Substitutions in a minibinder against an actinomycete antibiotic biosynthesis monooxygenase

This site on the antibiotic biosynthesis monooxygenase from Actinomycetota poses a problem of mixed chemistry. Glycines leave stretches of backbone exposed, with no side chain to grip, while nonpolar residues lie close to charged ones. The 89-residue binder meets this surface with its second and third helices. All structures and effects described here come from computational prediction and may not reflect real binding.

Target: MSKMTIVAKLTVQEGSNDAFTAAFADMLSGVEKNEPGVEMYVLSWDNKHENVAWITELYSNADALEAHGSTDHMKAFGEAIGGLLAGRPEIGRATPVAGVGIEL

Starting binder: DDDDPSDEDAEAYMSYLFMRIRRLIRAILENAGDPKKVKKYSKELSEPLGELFQYWMYDGGDEDDDDEFDEEADEAFKEILKLLKKLKQ

Backbone model:
Amino acid sequence: MSKMTIVAKLTVQEGSNDAFTAAFADMLSGVEKNEPGVEMYVLSWDNKHENVAWITELYSNADALEAHGSTDHMKAFGEAIGGLLAGRPEIGRATPVAGVGIEL
Amino acid sequence: DDDDPSDEDAEAYMSYLFMRIRRLIRAILENAGDPKKVKKYSKELSEPLGELFQYWMYDGGDEDDDDEFDEEADEAFKEILKLLKKLKQ
């Protein structure tokens, strides 16, 4: 099993969703251009708690995940959104075993 | 053997980051009447806050770690976010 799943829950300060989404879009541009090992990267807003973001990620392997965390665009993303958070990020790290709409 | 960072090294680096963050918070508080200094120090907070974010995203704390460190980290982060929110108002 070589692929990696990340599910992150981020709580964003009230009034900061648009700034967060803009920073995320800039980071996605870097992912698309530089990281073929990132297979899925999705921002979703929680339906119940409007300032809660879910980020769902799929990596080809552990090396791709490690490389993603070291990129300039991820560093810039963290610097752009660090002051927009209202709490500690909650991170689920998992090995995917079955799915539809993705290749495992 | 040294290509795998230990939990103690990660905690030491996190403690260093919290020290930097706390010092910047104190600088903001001490200079609250000077908008240029407040803006300067708030901008300087971006890097250490970004490093804290990346640590939590990719270095992943052990859930079973000593809660004393996690509690201190959570309190420092909440204080920083409160202060930054005040500056936005």

Each mutant carries one substitution in the binder and is compared with the best design so far, initially the starting sequence.

(1) L81Q alters a helix 3 leucine that rests against target Ala86 and Gly87. With the starting design as the baseline, predicted affinity stays about level, and the substitution is not kept. Gln81 still meets Ala86 but loses Gly87, suggesting that this loop contact does not require a fully nonpolar side chain.

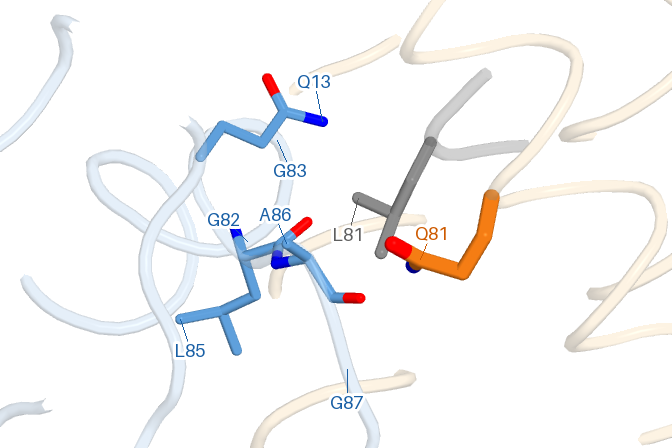
L81Q, with the old side chain in gray, the new one in orange, and target residues, including Ala86 and Gly87, in blue. Throughout, dashed lines are the polar contacts of just the one model drawn; the description keeps to bonds found in a majority of the models.

(2) G50R replaces a helix 2 glycine that just grazes target Gly78 and Glu79. The mutation compromises predicted affinity and is discarded. The mutant cannot be placed reliably on the target. Although arginine could in principle pair with Glu79, there may be too little room where the two helices approach.

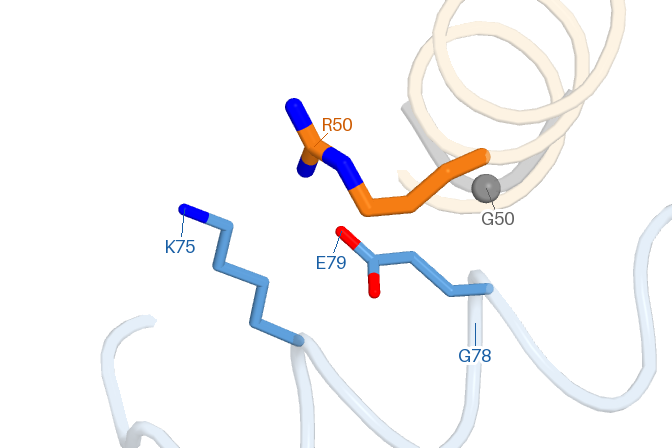
G50R with target Lys75, Gly78 and Glu79.

(3) L84Q changes a helix 3 leucine in faint contact with target Gly83. With L84Q in place, predicted binding is stronger, and this becomes the best design so far. Gln84 lightly brushes target Gln13 as well as Gly83. Elsewhere, binder Tyr58 gains hydrogen bonds to target Tyr41 and Glu57, and binder Gln54 reaches target Lys75, while the backbone of binder Met57 loses its hydrogen bond to target Arg93. An amide may suit this polar edge better than leucine, although the distant shifts could also contribute.

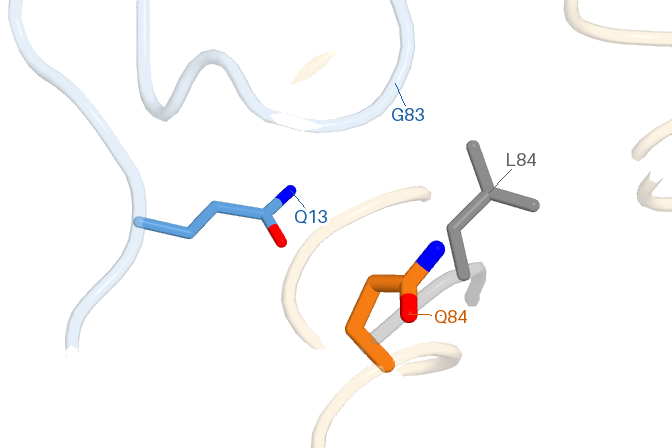
L84Q with target Gln13 and Gly83.

(4) W56Q replaces a helix 2 tryptophan that lies against target Arg88 and Pro89 and hydrogen-bonds through its backbone to target Arg93. The modelled interaction is severely undermined, and Trp56 stays. No dependable binding orientation emerges. Glutamine can offer the same backbone bond, so the loss probably reflects the missing indole, a broad surface well suited to proline and arginine.

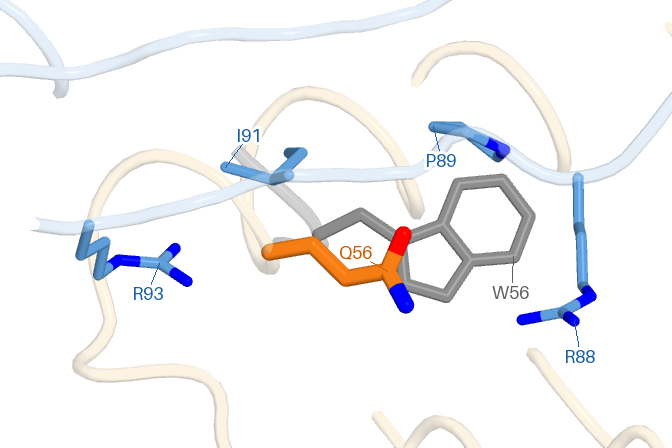
W56Q with target Arg88, Pro89, Ile91 and Arg93.

(5) L49F changes a helix 2 leucine that contacts target Gly82. It likely makes a tighter binder, by prediction, and is carried forward. Phe49 covers both Gly82 and Gly83, plausibly because a flat ring fits closely over bare backbone. Binder Met57 regains its backbone bond to target Arg93, while binder Phe53, Gln54 and Tyr58 lose contact with target Pro89, Lys75 and Tyr41, respectively.

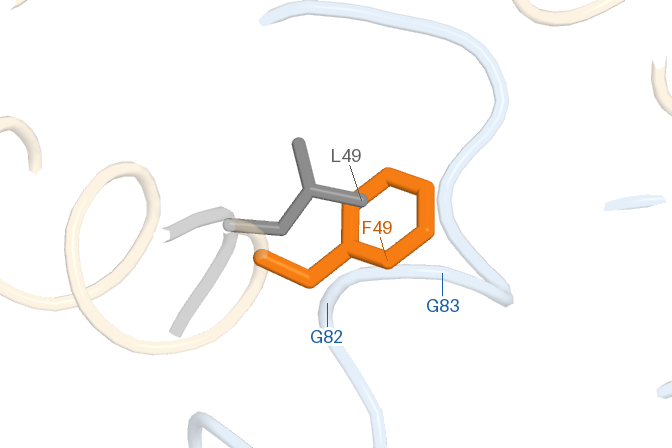
L49F with target Gly82 and Gly83.

(6) W56H puts histidine in place of the tryptophan lying on target Arg88 and Pro89. The variant is predicted to be strongly affinity-lowering and is rejected. Its position on the target is uncertain. Aromatic character alone seems insufficient here, perhaps because imidazole is smaller and more polar than indole.

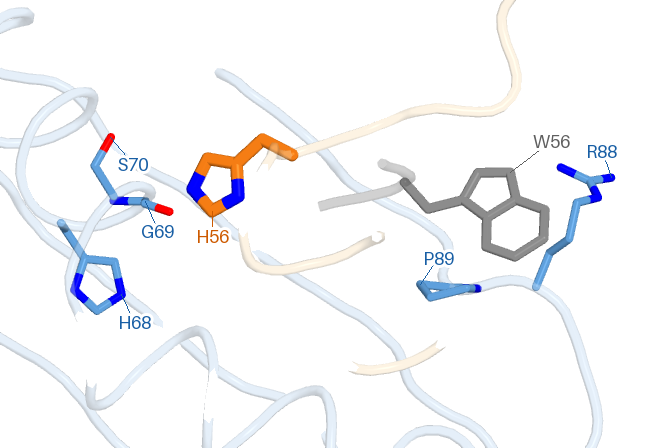
W56H laid onto the earlier design's pose, with target His68, Gly69, Ser70, Arg88 and Pro89.

(7) F49Y adds a hydroxyl to the ring covering target Gly82 and Gly83. Against the best design so far, it lowers predicted affinity, so Phe49 remains. Tyr49 touches the same glycines, but binder Phe53 loses contact with target Leu85. The hydroxyl gains no hydrogen bond to the target and may nudge helix 2 out of its closest fit.

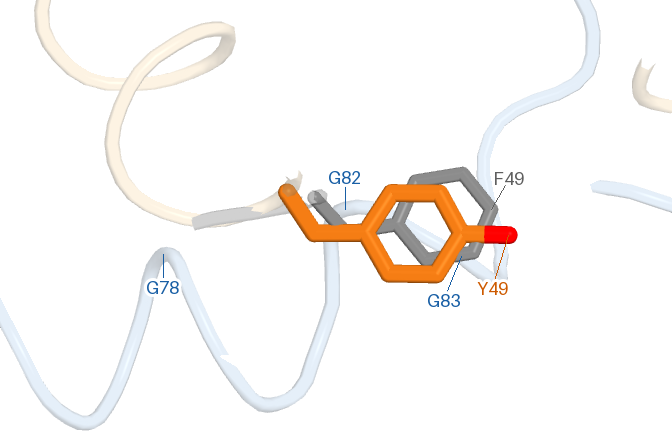
F49Y with target Gly78, Gly82 and Gly83.

(8) W56Q again removes the indole from target Arg88 and Pro89, now in a binder carrying Phe49. The mutation sharply compromises predicted affinity and is discarded. Once more there is no trustworthy placement, so the added contact at position 49 apparently cannot compensate for losing the tryptophan.

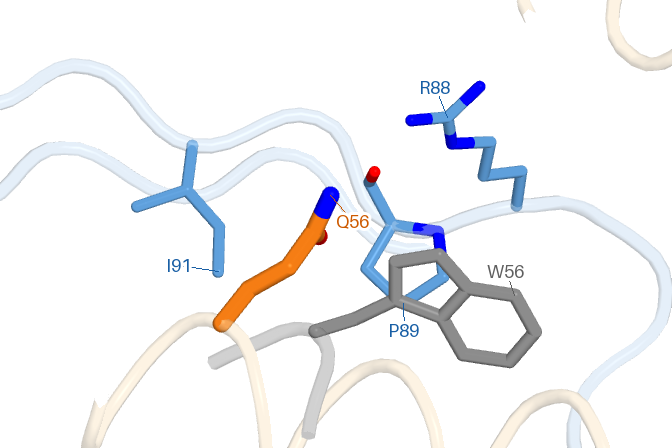
W56Q with target Arg88, Pro89 and Ile91.

(9) Q54H changes a helix 2 glutamine that hydrogen-bonds to the backbone of target Gly69. With this substitution, computed binding is stronger than for the best design so far, and His54 is adopted. It makes the same hydrogen bond, so the contacts do not explain the gain. Histidine has fewer rotatable bonds and may hold the required geometry more readily.

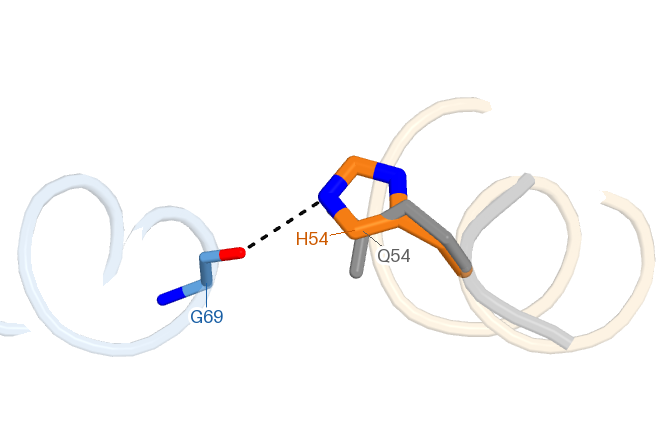
Q54H with target Gly69.

(10) F69A shortens a helix 3 phenylalanine that has no lasting contact with the target. The modelled interaction is essentially undisturbed, and Phe69 is retained. Ala69 also stays clear of the target, consistent with a position outside the interface.

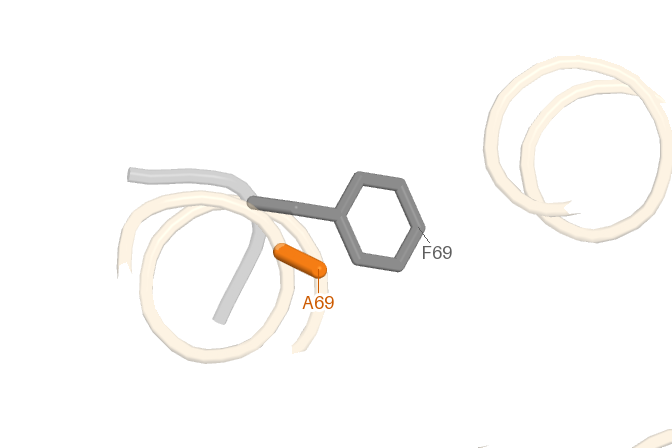
F69A, with no target residue near enough to be drawn.

(11) F77Y adds a hydroxyl to a helix 3 ring lying along the target loop from Leu85 to Arg88. The mutant is expected to bind more tightly and becomes the best design so far. Tyr77 contacts only Gly87 and Arg88, while binder Asp74 gains close contact with Arg88. The hydroxyl forms no evident hydrogen bond to the target, but the ring may settle in a way that improves the fit around the arginine.

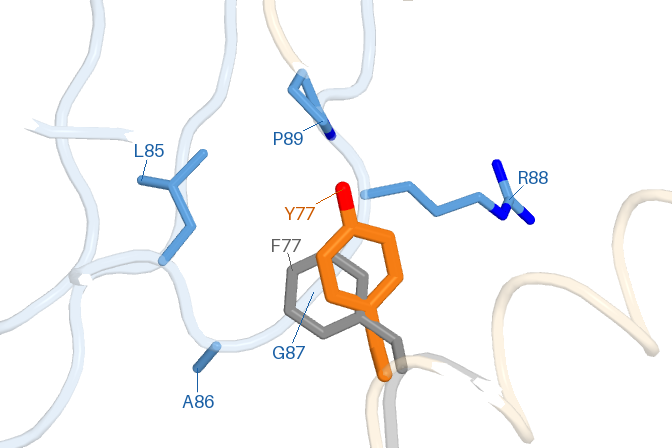
F77Y with the target loop from Leu85 to Pro89.

(12) D70L replaces a helix 3 aspartate that rests against target Arg88. The variant is classed as affinity-enhancing in the prediction and is carried forward. Leu70 touches the same residue. The aspartate had formed no salt bridge there, and leucine may better match the hydrocarbon portion of the arginine. It also favors helix formation more than aspartate does.

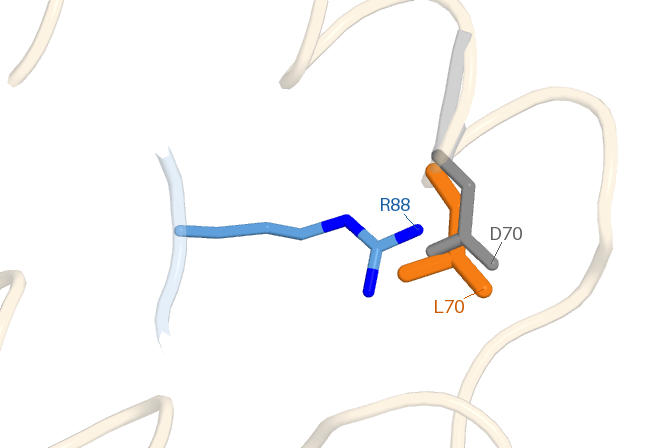
D70L with target Arg88.

(13) A second helix 3 aspartate, which forms a salt bridge with target Arg88, is changed in D74A. Predicted affinity remains near that of the best design so far, which keeps Asp74. Ala74 makes no persistent target contact, while binder Met57 gains one with target Pro89. The salt bridge may be worth little because water competes for both charges, or the new contact may offset its loss.

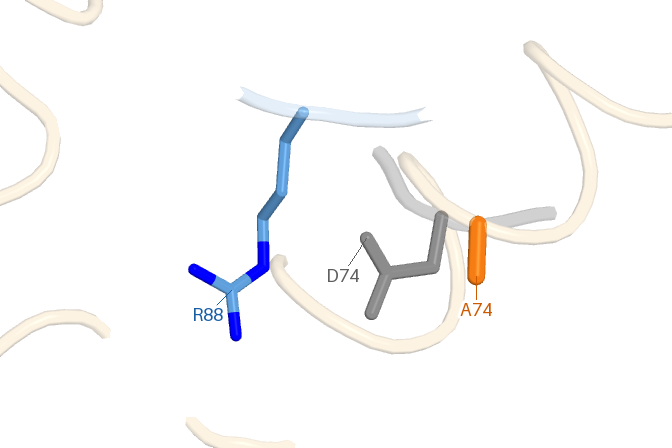
D74A with target Arg88.

(14) F49L restores the starting leucine in place of the ring over target Gly82 and Gly83. The mutation greatly compromises predicted affinity, and Phe49 stays. Leu49 reaches only Gly82. Binder Gln84 also loses a hydrogen bond it had developed with target Gln13, although binder Tyr77 picks up target Leu85. The ring may therefore help seat the neighboring part of helix 3 as well as cover the glycines.

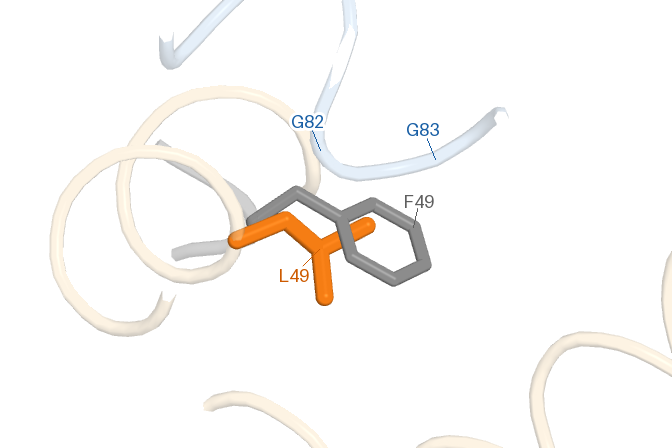
F49L with target Gly82 and Gly83.

(15) S46Y enlarges a helix 2 serine that only skims target Glu79. With Tyr46 in place, predicted binding is about the same, and the substitution is not kept. The ring now lies against Glu79, but nonpolar contact with a charged, probably exposed side chain seems to add little.

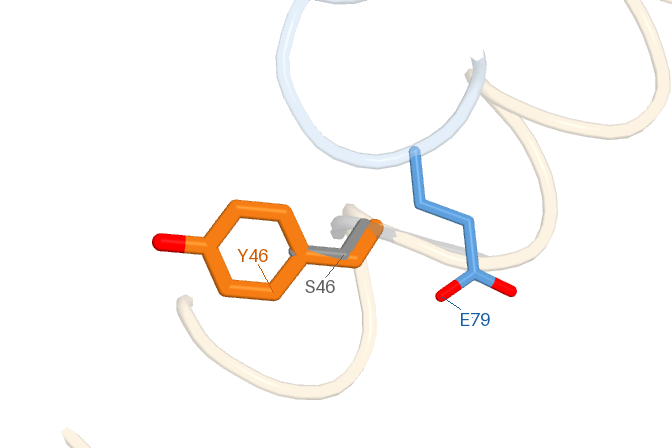
S46Y with target Glu79.

(16) W56R exchanges the tryptophan on target Arg88 and Pro89 for arginine. The modelled interaction is badly undermined, and the mutant is rejected. No credible bound arrangement is found. Repulsion from target Arg88 and Arg93 may contribute, but glutamine and histidine also fared very poorly, so loss of the large indole surface is the likelier common cause.

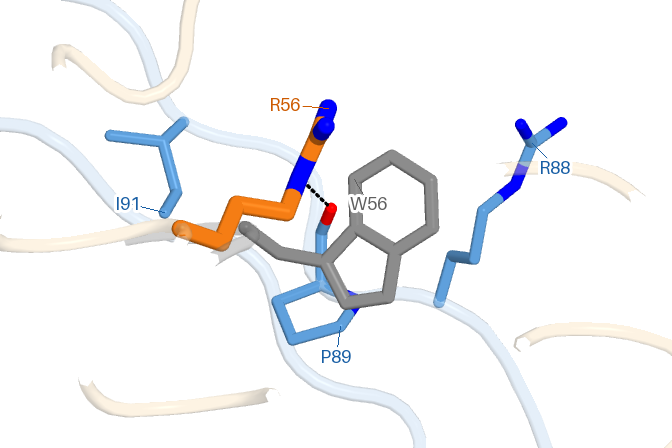
W56R with target Arg88, Pro89 and Ile91.

The best design overall carries L49F, Q54H, D70L, F77Y and L84Q. It is predicted to bind far better than the starting design, and its interface is modelled with confidence.

Final binder: DDDDPSDEDAEAYMSYLFMRIRRLIRAILENAGDPKKVKKYSKELSEPFGELFHYWMYDGGDEDDDDEFLEEADEAYKEILKLQKKLKQ

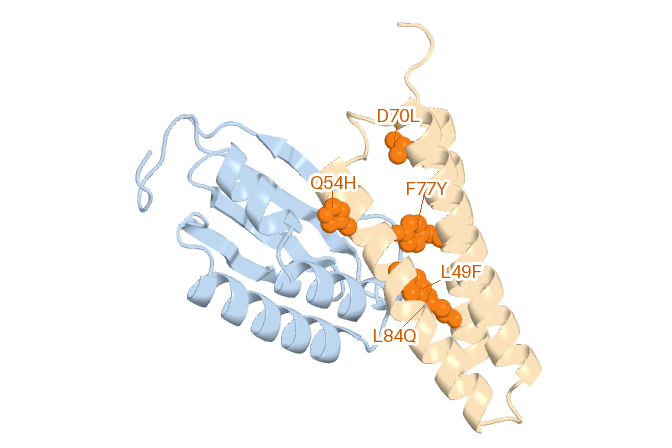
The final complex, with the target in pale blue, the binder in pale orange and the side chains that differ from the start as orange spheres.

On helix 2, the predictions favor aromatic side chains matched to the surface beneath them: tryptophan at 56 against target Arg88 and Pro89, and phenylalanine at 49 over target Gly82 and Gly83. Histidine is preferred to glutamine at 54, bonding to the backbone of target Gly69. Binder Phe53, Met57 and Tyr58 were never varied, so their importance is inferred from contacts alone. Phe53 occupies a nonpolar patch that includes target Leu10, Met74, Phe77 and Ile81. Met57 meets target Ala8 and Ile91, and Tyr58 hydrogen-bonds to target His68.

On helix 3, the predictions favor leucine at 70 and tyrosine at 77 beside target Arg88, and glutamine at 84, which in the final model hydrogen-bonds to target Gln13 and the backbone of Gly83. Binder positions 46, 69, 74 and 81 tolerate the substitutions tried, even where a salt bridge is lost. The changes to avoid, on these predictions, are smaller or more polar replacements for Trp56, leucine or tyrosine at 49, and a bulky residue such as arginine in place of Gly50.